# Editing an antibody against a pentapeptide repeat protein

An arginine on one of the target's loops lies between both chains of an antibody, touched by a heavy-chain tyrosine while the light chain hydrogen-bonds to its backbone. The target is a pentapeptide repeat-containing protein from Cyanophyceae, and the binder is an antibody Fv.

Target sequence: MKIDVQELLRQYAAGTRNFHRANLIGVDLRGVDLRAADLSGANLIGANLSTANLTDANLSRADLSRADLKRAHLNQTNLREANLNGADLSRANLARANLSAANLSRANLNEANLTGAQMPDGKFYQIPE

Starting design: VH: EVQLQQSGAELVKPGASVKISCKASGYTFTDYFMNWVKQSRGKSLEWIGYINPYDGKTNYNQRFKGKATLTVDKSSSTAYIQLNSLTSEDSAVYYCARHADDPPGVMGYWGQGTSVTVSS VL: DIVMTQTTSSLSASLGDRVTISCRASQDINILLNWYQQKPDGTVKLLLYYAKRLFSGVPSRFSGSGSGTDYSLTISNLEPEDIATYYCQQDHSEVSTFGGGTKLEIK

The predicted pose of the binder on its target:
């Protein structure tokens, strides 16, 4: 069931953190604060999450195909098994994020901070020389 | 304004190689993936692969591995496709196509196409 | 590879008409379907993405619908510049694939 963005933000401001499997296809969530939200299994295909604060959020098994995550704060975010096919993660902060088994096909990670991130193969990110 | 200017038509012999250029202007070349697409005469479009100009990493349609090689020259903001061991089946129009910013990951901007004709 | 099928290879219609072009995927592509217009001179433009979203600068007489495996493009109030071939494309899988195209002609 597709959730209204204004209602989601109202619930979050009221202390709700459980948005498991929320239908958020194509929604505009630019710059929103969703720290520590449980968005596991959510459908976020084509969502605009640029500059959003998702620090400590659970996005495991979320579908983020084609999502705009430019400059998003994804520090310590659980992205285990997330689908990030074609997502734009350029300049995102993914420090200590868990990307184990995530699908990064076509994903743009240019200038992303991957310090301490666990990569899709389960290994920790190695800073290139 | 985004512009992708491809090199001119090529007439080549079987067995030869050809290199097609796609010169980009109007944007930061390294920010967006560049795709290549083939269209044989009277037929549909076939996706060949893409290259990330930032780090040179590529992803190929398996059908084109060994046939096509994608490269970039950052200093000239130019993407290239090299086609090897040409046969008549390689006669086609070849397009470069850049991913859009909104939406991400979709081929939003296309070059004008480069015709390659392989004749004996 | 996911096979994209456009069963109608050509259409004729009159100016002002409403036309619908169909596209079927061989498996569920979860709305990751794009539509392209190729003019007779070879120029290719993105029209729609995510099945129904208009790309920048595309007239609102273009619309899209569908989900799962079945998708369509509708052109309302047909204009002379709409003479073109229309291709659907999935980018759900690693290997992106296109439909065979539907050529639109004005009577």
């Amino acid at each position: 069931m597709k959730i209204d963005v204004q209602e989601l933000l109202r619930q979050y401001a009221a202390g709700t953190r459980n948005f498991h499997r929320a239908n958020l296809i194509g929604v505009d969530l630019r710059g929103v604060d969703l720290r520590a939200a449980d968005l596991s299994g959510a459908n976020l295909i084509g969502a605009n999450l640029s500059t959003a604060n998702l620090t400590d959020a659970n996005l495991s098994r979320a579908d983020l195909s084609r999502a705009d995550l430019k400059r998003a704060h994804l520090n310590q975010t659980n992205l285990r098994e997330a689908n990030l096919n074609g997502a734009d993660l350029s300049r995102a902060n993914l420090a200590r994020a868990n990307l184990s088994a995530a699908n990064l096909s076509r994903a743009n990670l240019n200038e992303a901070n991957l310090t301490g991130a666990q990569m899709p193969d389960g290994k920790f990110y190695q800073i290139p020389e | 304004e985004v512009q992708l200017q491809q090199s001119g038509a090529e007439l080549v012999k079987p067995g030869a190689s050809v290199k097609i250029s796609c010169k980009a202007s109007g944007y930061t070349f390294t920010d967006y993936f560049m795709n290549w697409v083939k269209q044989s005469r009277g037929k549909s479009l076939e996706w060949i692969g893409y290259i990330n100009p930032y780090d040179g990493k590529t992803n190929y349609n398996q059908r084109f591995k060994g046939k096509a090689t994608l490269t970039v020259d950052k200093s000239s903001s130019t993407a290239y496709i090299q086609l090897n061991s040409l046969t008549s089946e390689d006669s086609a129009v070849y397009y470069c196509a850049r991913h859009a910013d909104d939406p991400p990951g979709v081929m939003g901007y296309w070059g004008q196409g480069t015709s390659v004709t392989v004749s004996s | 590879d996911i096979v994209m099928t456009q069963t109608t290879s050509s259409l004729s219609a009159s100016l002002g008409d409403r036309v619908t072009i169909s596209c079927r995927a061989s498996q569920d592509i979860n709305i990751l379907l794009n539509w392209y217009q190729q003019k007779p001179d070879g120029t290719v433009k993105l029209l729609l993405y995510y099945a129904k979203r208009l790309f920048s600068g595309v007239p609102s007489r273009f619309s899209g619908s569908g989900s799962g495996t079945d998708y369509s493009l509708t052109i309302s109030n047909l204009e002379p510049e709409d003479i073109a071939t229309y291709y659907c494309q999935q980018d759900h899988s690693e290997v992106s694939t296109f439909g065979g195209g539907t050529k639109l002609e004005i009577k």

That arginine is the target's Arg106, with numbering running sequentially along each chain rather than following an antibody scheme. All structures and binding effects here come from prediction, not laboratory measurement. Each variant is built on, and compared with, the best design so far: the working design.

## Heavy-chain Tyr54Ile and light-chain Glu94Gln

How do heavy-chain Tyr54Ile and light-chain Glu94Gln affect recognition of the target? Predicted recognition suffers badly. Tyr54 lies against the target's Asn110 and Glu111, and Glu94 makes a backbone hydrogen bond to its Arg106. The variant has no reliable placement on the target. Losing the ring or the charge could matter, but the pairing hides which.

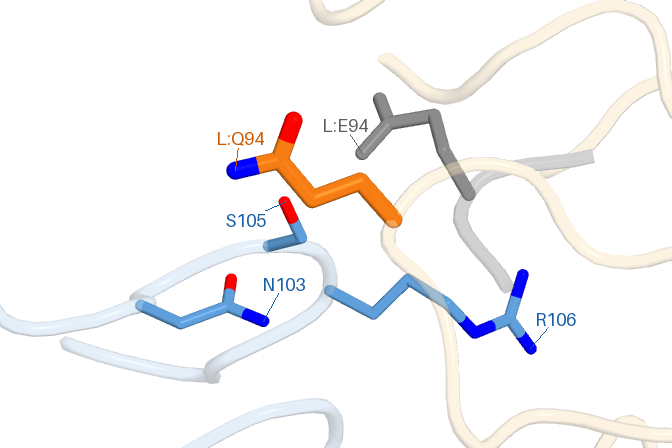
Light-chain Glu94Gln near Asn103, Ser105 and Arg106, with the old side chain gray, the new one orange and target residues blue. Here and below, any dashes link polar atoms that lie close in one sampled model; a bond that most other predictions lack is treated as absent in the text.

## Heavy-chain Phe33Met

Is heavy-chain Phe33Met expected to raise or lower affinity? It is expected to lower it. Phe33, in CDR-H1, rests on the target's Arg106, Ala107 and Asn108, and with methionine the binding geometry becomes uncertain. A flat, rigid ring probably covers this stretch better than a flexible chain.

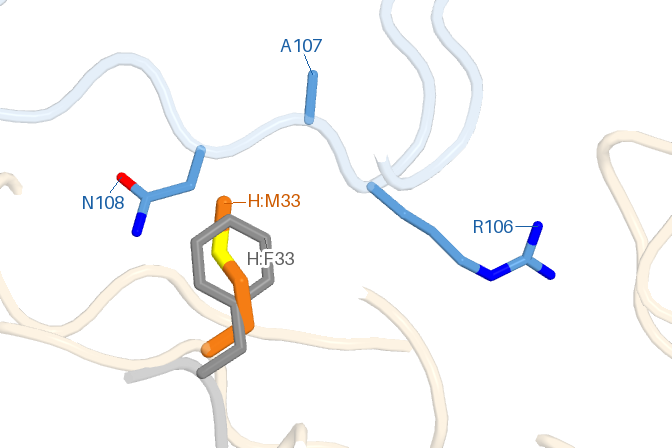
Heavy-chain Phe33Met beside the target's Arg106, Ala107 and Asn108.

## Heavy-chain Tyr50Ile

Does heavy-chain Tyr50Ile bind worse than the working design? No, it is predicted to bind far better, and it becomes the working design.

The CDR-H2 tyrosine presses on the target's Arg106 and hydrogen-bonds to its backbone, while isoleucine makes no lasting contact. Arg106 leaves heavy-chain Phe33 and settles against heavy-chain Trp47 and Asn59. Heavy-chain Asp101 also stops sitting close to the target's like-charged Asp88, although heavy-chain Asp31 trades its backbone bond to the target's Asn108 for a spot near Glu111. The smaller side chain seems to give Arg106 room.

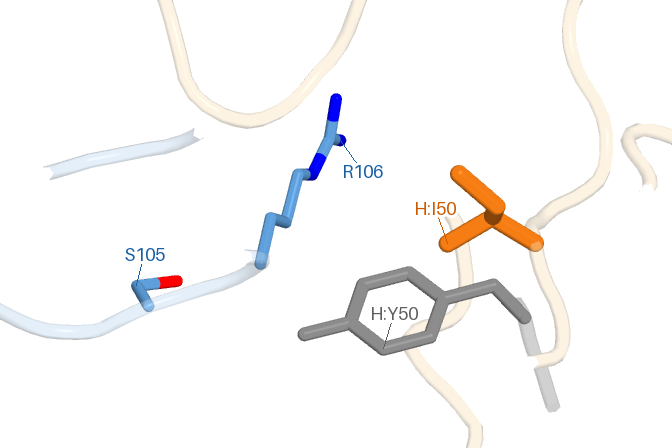
Heavy-chain Tyr50Ile near the target's Ser105 and Arg106.

## Heavy-chain Asp31Glu

What does heavy-chain Asp31Glu do for recognition? In the prediction it looks essentially the same, so Asp31 stays. Aspartate sits near the target's negative Glu111, while the longer glutamate forms a salt bridge with its Arg91. The pairing looks attractive, but may be too exposed to water to count for much.

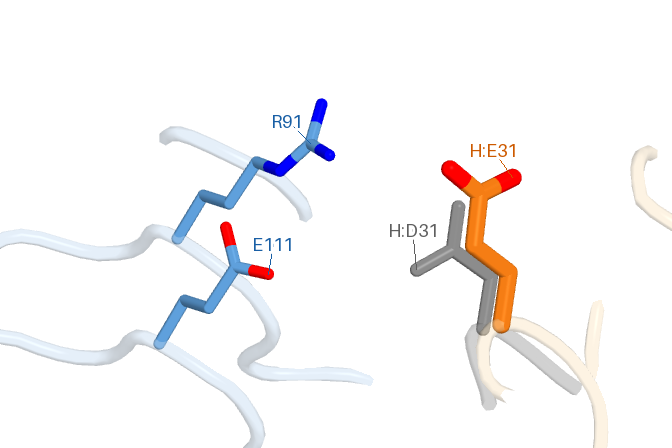
Heavy-chain Asp31Glu with the target's Arg91 and Glu111.

## Light-chain His92Arg

Should light-chain His92Arg enhance or reduce affinity? It is expected to enhance it, and the edit is carried forward. The CDR-L3 histidine only grazes the target's Asn85, whereas arginine forms a salt bridge with Asp63 and a hydrogen bond to Ser65. Heavy-chain Gly105 also gains a backbone bond to the target's Arg66. Arginine's reach and positive charge appear well matched to this acidic, polar patch.

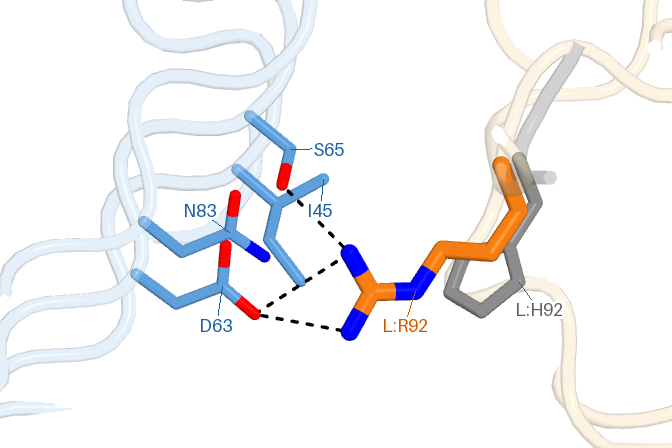
Light-chain His92Arg among the target's Ile45, Asp63, Ser65 and Asn83.

## Light-chain Asn30Glu

Is light-chain Asn30Glu a weaker binder than the working design? No, the two are predicted to be comparable, and Asn30 remains. Both side chains lean on the target's Ile45, and the added charge finds no partner.

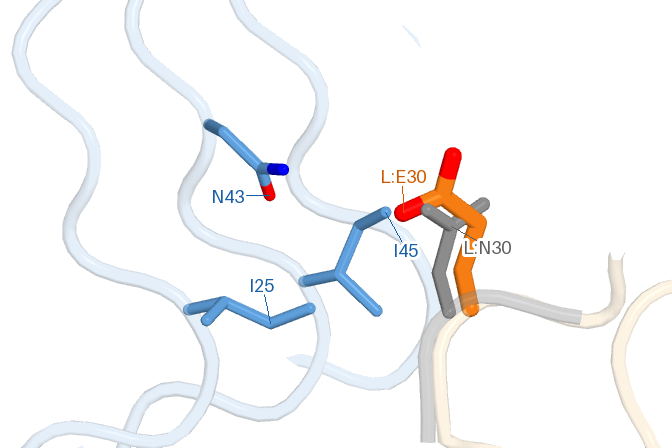
Light-chain Asn30Glu near the target's Ile25, Asn43 and Ile45.

## Light-chain Leu32Asp

How does recognition respond to light-chain Leu32Asp? It is predicted to suffer severely. Leu32, in CDR-L1, nestles against the target's Ile45 and Arg66, and the aspartate variant finds no convincing way to dock. Despite the nearby arginine, this spot probably needs nonpolar bulk more than a negative charge.

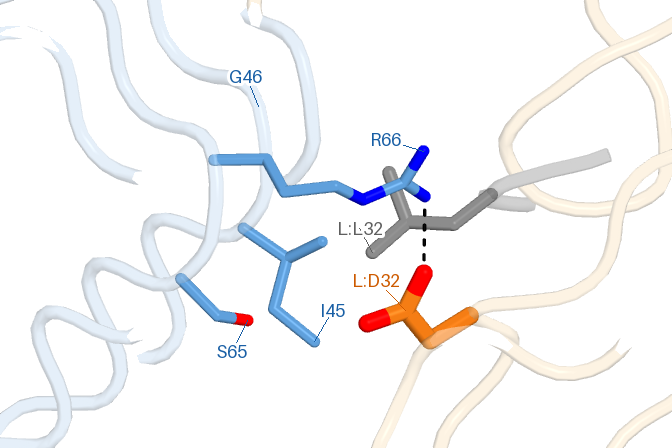
Light-chain Leu32Asp facing the target's Ile45, Gly46, Ser65 and Arg66.

## Heavy-chain Asp31Phe and Tyr54Gly

Are heavy-chain Asp31Phe and Tyr54Gly expected to help or hurt affinity? They are expected to hurt it. In the working design, Asp31 now bridges to the target's Arg91 while staying near Glu111, but phenylalanine merely brushes Asn108 and Glu111. Glycine gives up the tyrosine's packing on the target's Asn110 and Glu111, keeping only a faint touch on Asn110. Either loss could be responsible.

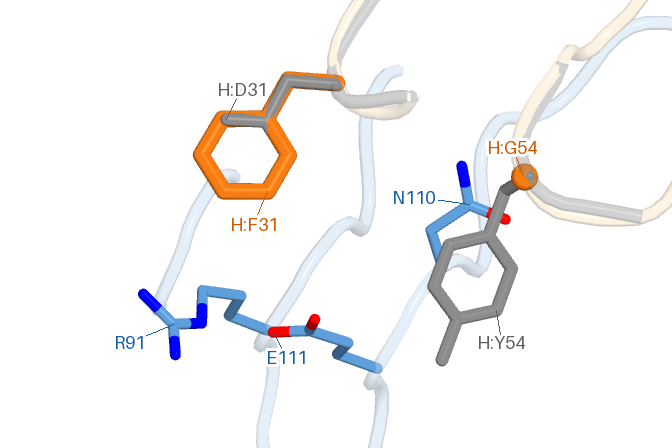
Heavy-chain Asp31Phe and Tyr54Gly near the target's Arg91, Asn110 and Glu111.

## Light-chain Leu32Gly and Arg92His

Does the variant with light-chain Leu32Gly and Arg92His bind worse? Yes, far worse by prediction, with no dependable pose. It removes both the leucine covering the target's Ile45 and Arg66 and the arginine bonded to its Asp63 and Ser65. Earlier designs dock with His92, which casts suspicion on the glycine, though that edit is not tested alone.

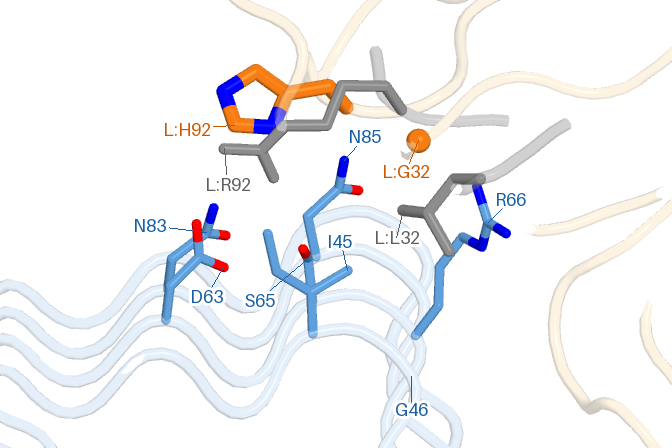
Light-chain Leu32Gly and Arg92His near the target's Ile45, Asp63, Ser65 and Arg66.

## Light-chain Tyr50Arg

What effect does light-chain Tyr50Arg have on recognition? Modelled recognition is about the same, and the tyrosine stays. This CDR-L2 residue lies on the target's Gly46 and hydrogen-bonds to the backbone of Arg66. Arginine covers the same glycine and bonds to its backbone instead, apparently an even trade.

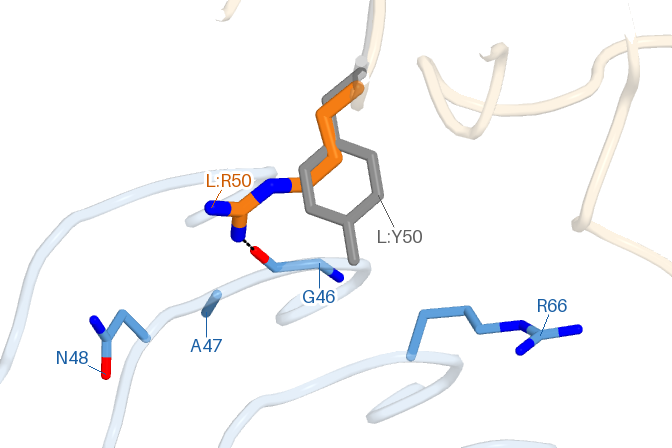
Light-chain Tyr50Arg near the target's Gly46, Ala47, Asn48 and Arg66.

## Light-chain Tyr50Glu

Is light-chain Tyr50Glu expected to strengthen or weaken affinity? It is expected to weaken it greatly. Glutamate loses the tyrosine's contacts with the target's Gly46 and Arg66 and lies on Ile45 instead. Across the interface, the target's Arg106 leaves heavy-chain Trp47 and Asn59 and returns to Phe33. Rings and arginine can both lie flat over a glycine, while a shorter, acidic side chain may be unable to hold that arrangement.

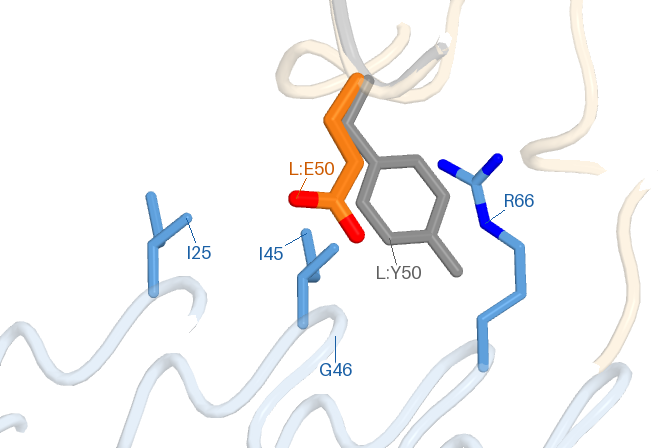
Light-chain Tyr50Glu near the target's Ile25, Ile45, Gly46 and Arg66, with the old binder laid onto the new pose.

## Light-chain Arg53Tyr

Is light-chain Arg53Tyr worse at binding than the working design? No, predicted binding is comparable, and Arg53 is retained. Its hydrogen bond to the backbone of the target's Gly26 gives way to a glancing contact, suggesting that this bond contributes little.

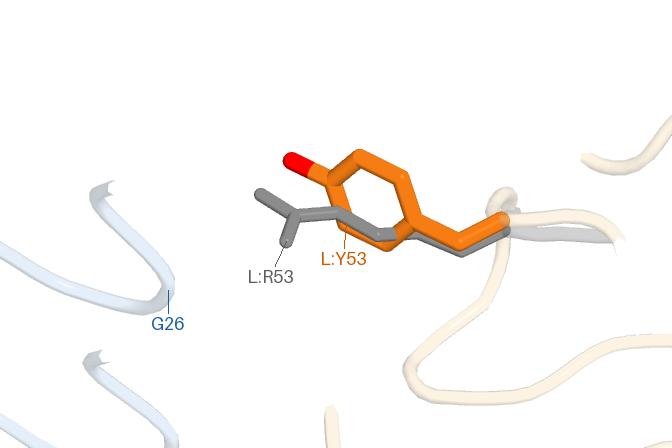
Light-chain Arg53Tyr beside the target's Gly26.

## Heavy-chain Ile50Gln and light-chain Tyr50Phe

How do heavy-chain Ile50Gln and light-chain Tyr50Phe change recognition? Predicted recognition improves, and both edits join the working design.

Isoleucine hardly reaches the target's Arg106, whereas glutamine packs against it and hydrogen-bonds to it. Light-chain Ser96 gains a bond to that arginine too. Phenylalanine keeps a ring on the target's Gly46 but lacks the hydroxyl, and the bond to the backbone of Arg66 disappears. Glutamine plausibly offers a polar partner without tyrosine's bulk, but neither edit can be credited alone.

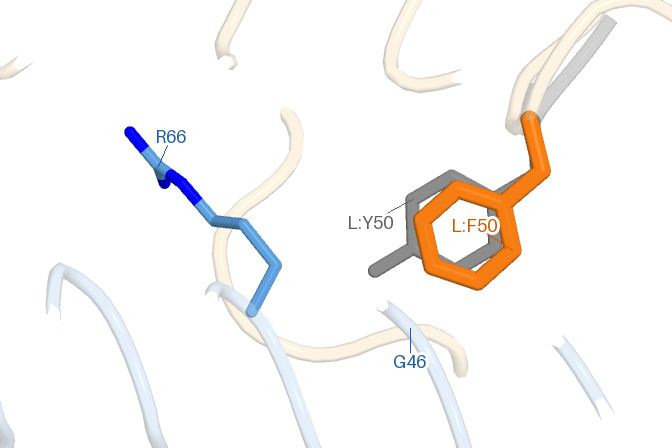
Light-chain Tyr50Phe near the target's Gly46 and Arg66.

## Light-chain Ser96Leu

Should affinity rise or fall with light-chain Ser96Leu? It is expected to do neither, so Ser96 stays. Leucine only skims the target's Arg106, which loses its hydrogen bonds to both the serine and heavy-chain Gln50. Light-chain Asp91 switches its backbone bond from the target's Arg66 to Arg106, while Arg66 exchanges heavy-chain Gly105 for Pro104 and meets light-chain Phe50. These changes may roughly cancel.

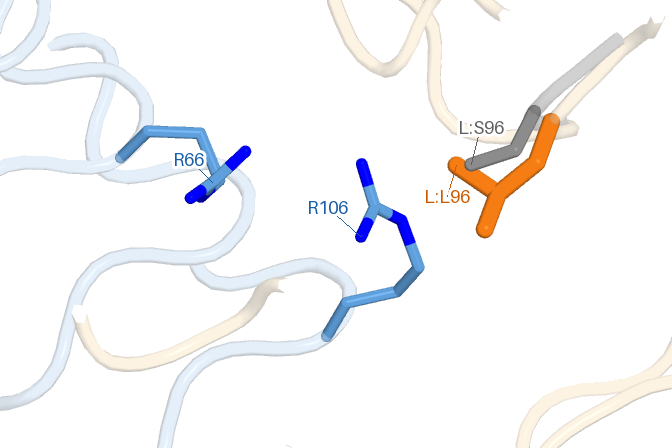
Light-chain Ser96Leu with the target's Arg66 and Arg106.

## Heavy-chain Asp101Phe and Gly105Arg

Do heavy-chain Asp101Phe and Gly105Arg make a poorer binder? Yes, a much poorer one in the prediction. Phenylalanine keeps the backbone bond to the target's Lys70 and adds packing. Arginine replaces glycine's backbone bond to the target's Arg66 with packing on Arg66, Gly86 and Asp88, plus bonds to the backbones of Gly86 and Arg106.

However, heavy-chain Asp102 ends up near the target's like-charged Asp68, and light-chain Ser96 lets go of Arg106. Crowding a positive charge between target arginines may be costly, though the two CDR-H3 edits cannot be separated.

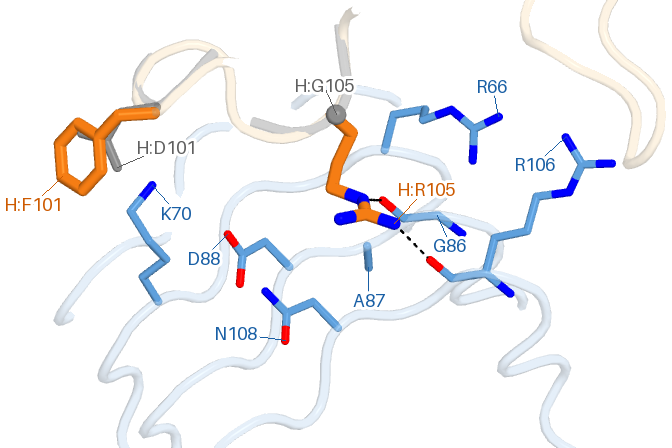
Heavy-chain Asp101Phe and Gly105Arg among the target's Arg66, Lys70, Gly86, Asp88 and Arg106.

## Light-chain Leu32Trp

What happens to recognition with light-chain Leu32Trp? It is predicted to drop sharply, and leucine stays. Tryptophan keeps leucine's contacts with the target's Ile45 and Arg66 and adds Ser65. But light-chain Asn30 comes off Ile45, and light-chain Arg92 loses its salt bridge to Asp63. The large ring seems to displace its neighbours.

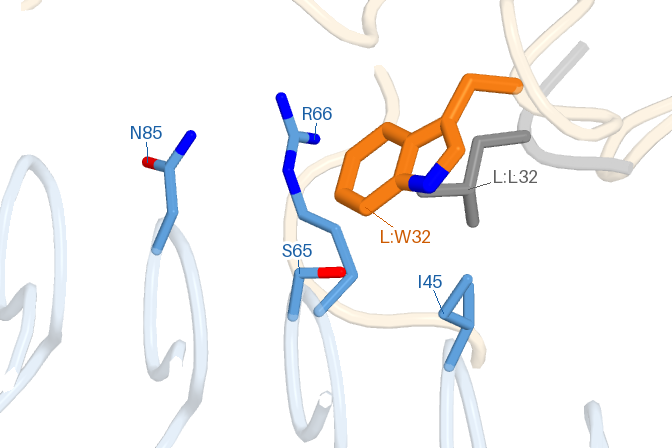
Light-chain Leu32Trp against the target's Ile45, Ser65, Arg66 and Asn85.

## What this target wants from a binder

The best design carries heavy-chain Tyr50Gln with light-chain Tyr50Phe and His92Arg. It is predicted to bind far better than the starting design, with a confidently modelled interface.

Final design: VH: EVQLQQSGAELVKPGASVKISCKASGYTFTDYFMNWVKQSRGKSLEWIGQINPYDGKTNYNQRFKGKATLTVDKSSSTAYIQLNSLTSEDSAVYYCARHADDPPGVMGYWGQGTSVTVSS VL: DIVMTQTTSSLSASLGDRVTISCRASQDINILLNWYQQKPDGTVKLLLYFAKRLFSGVPSRFSGSGSGTDYSLTISNLEPEDIATYYCQQDRSEVSTFGGGTKLEIK

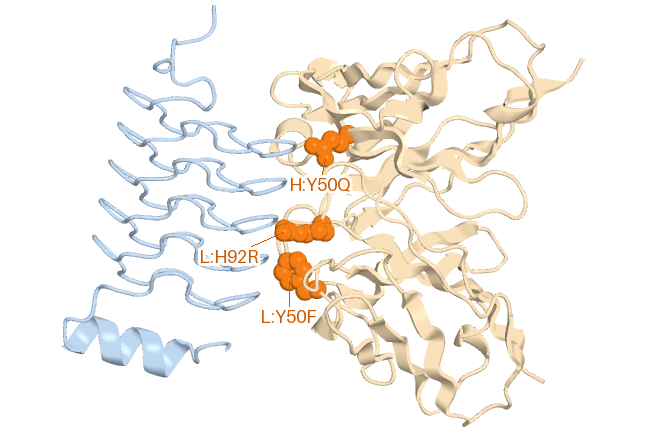
The final complex, with the target pale blue, the binder pale orange and side chains that differ from the start as orange spheres.

Around the target's Arg106, the predictions favor room: isoleucine or glutamine at heavy-chain position 50, with heavy-chain Trp47 and Asn59 packing alongside. They also favor heavy-chain Phe33 over Ala107 and Asn108. Heavy-chain Tyr54 and Gly105 look worth keeping, though they are only changed in pairs.

On the light chain, the predictions favor a medium-sized nonpolar leucine at position 32 against the target's Ile45 and Arg66, arginine at 92 reaching Asp63 and Ser65, and a ring or arginine at 50 over Gly46. Light-chain Asp91 supplies a salt bridge to Arg66, but is never varied. Light-chain positions 30, 53 and 96 and heavy-chain 31 tolerate the single edits tried.

The predictions argue against acids at light-chain positions 32 and 50, against making position 32 much smaller or larger, and against extra bulk that adds contacts while disturbing those already in place.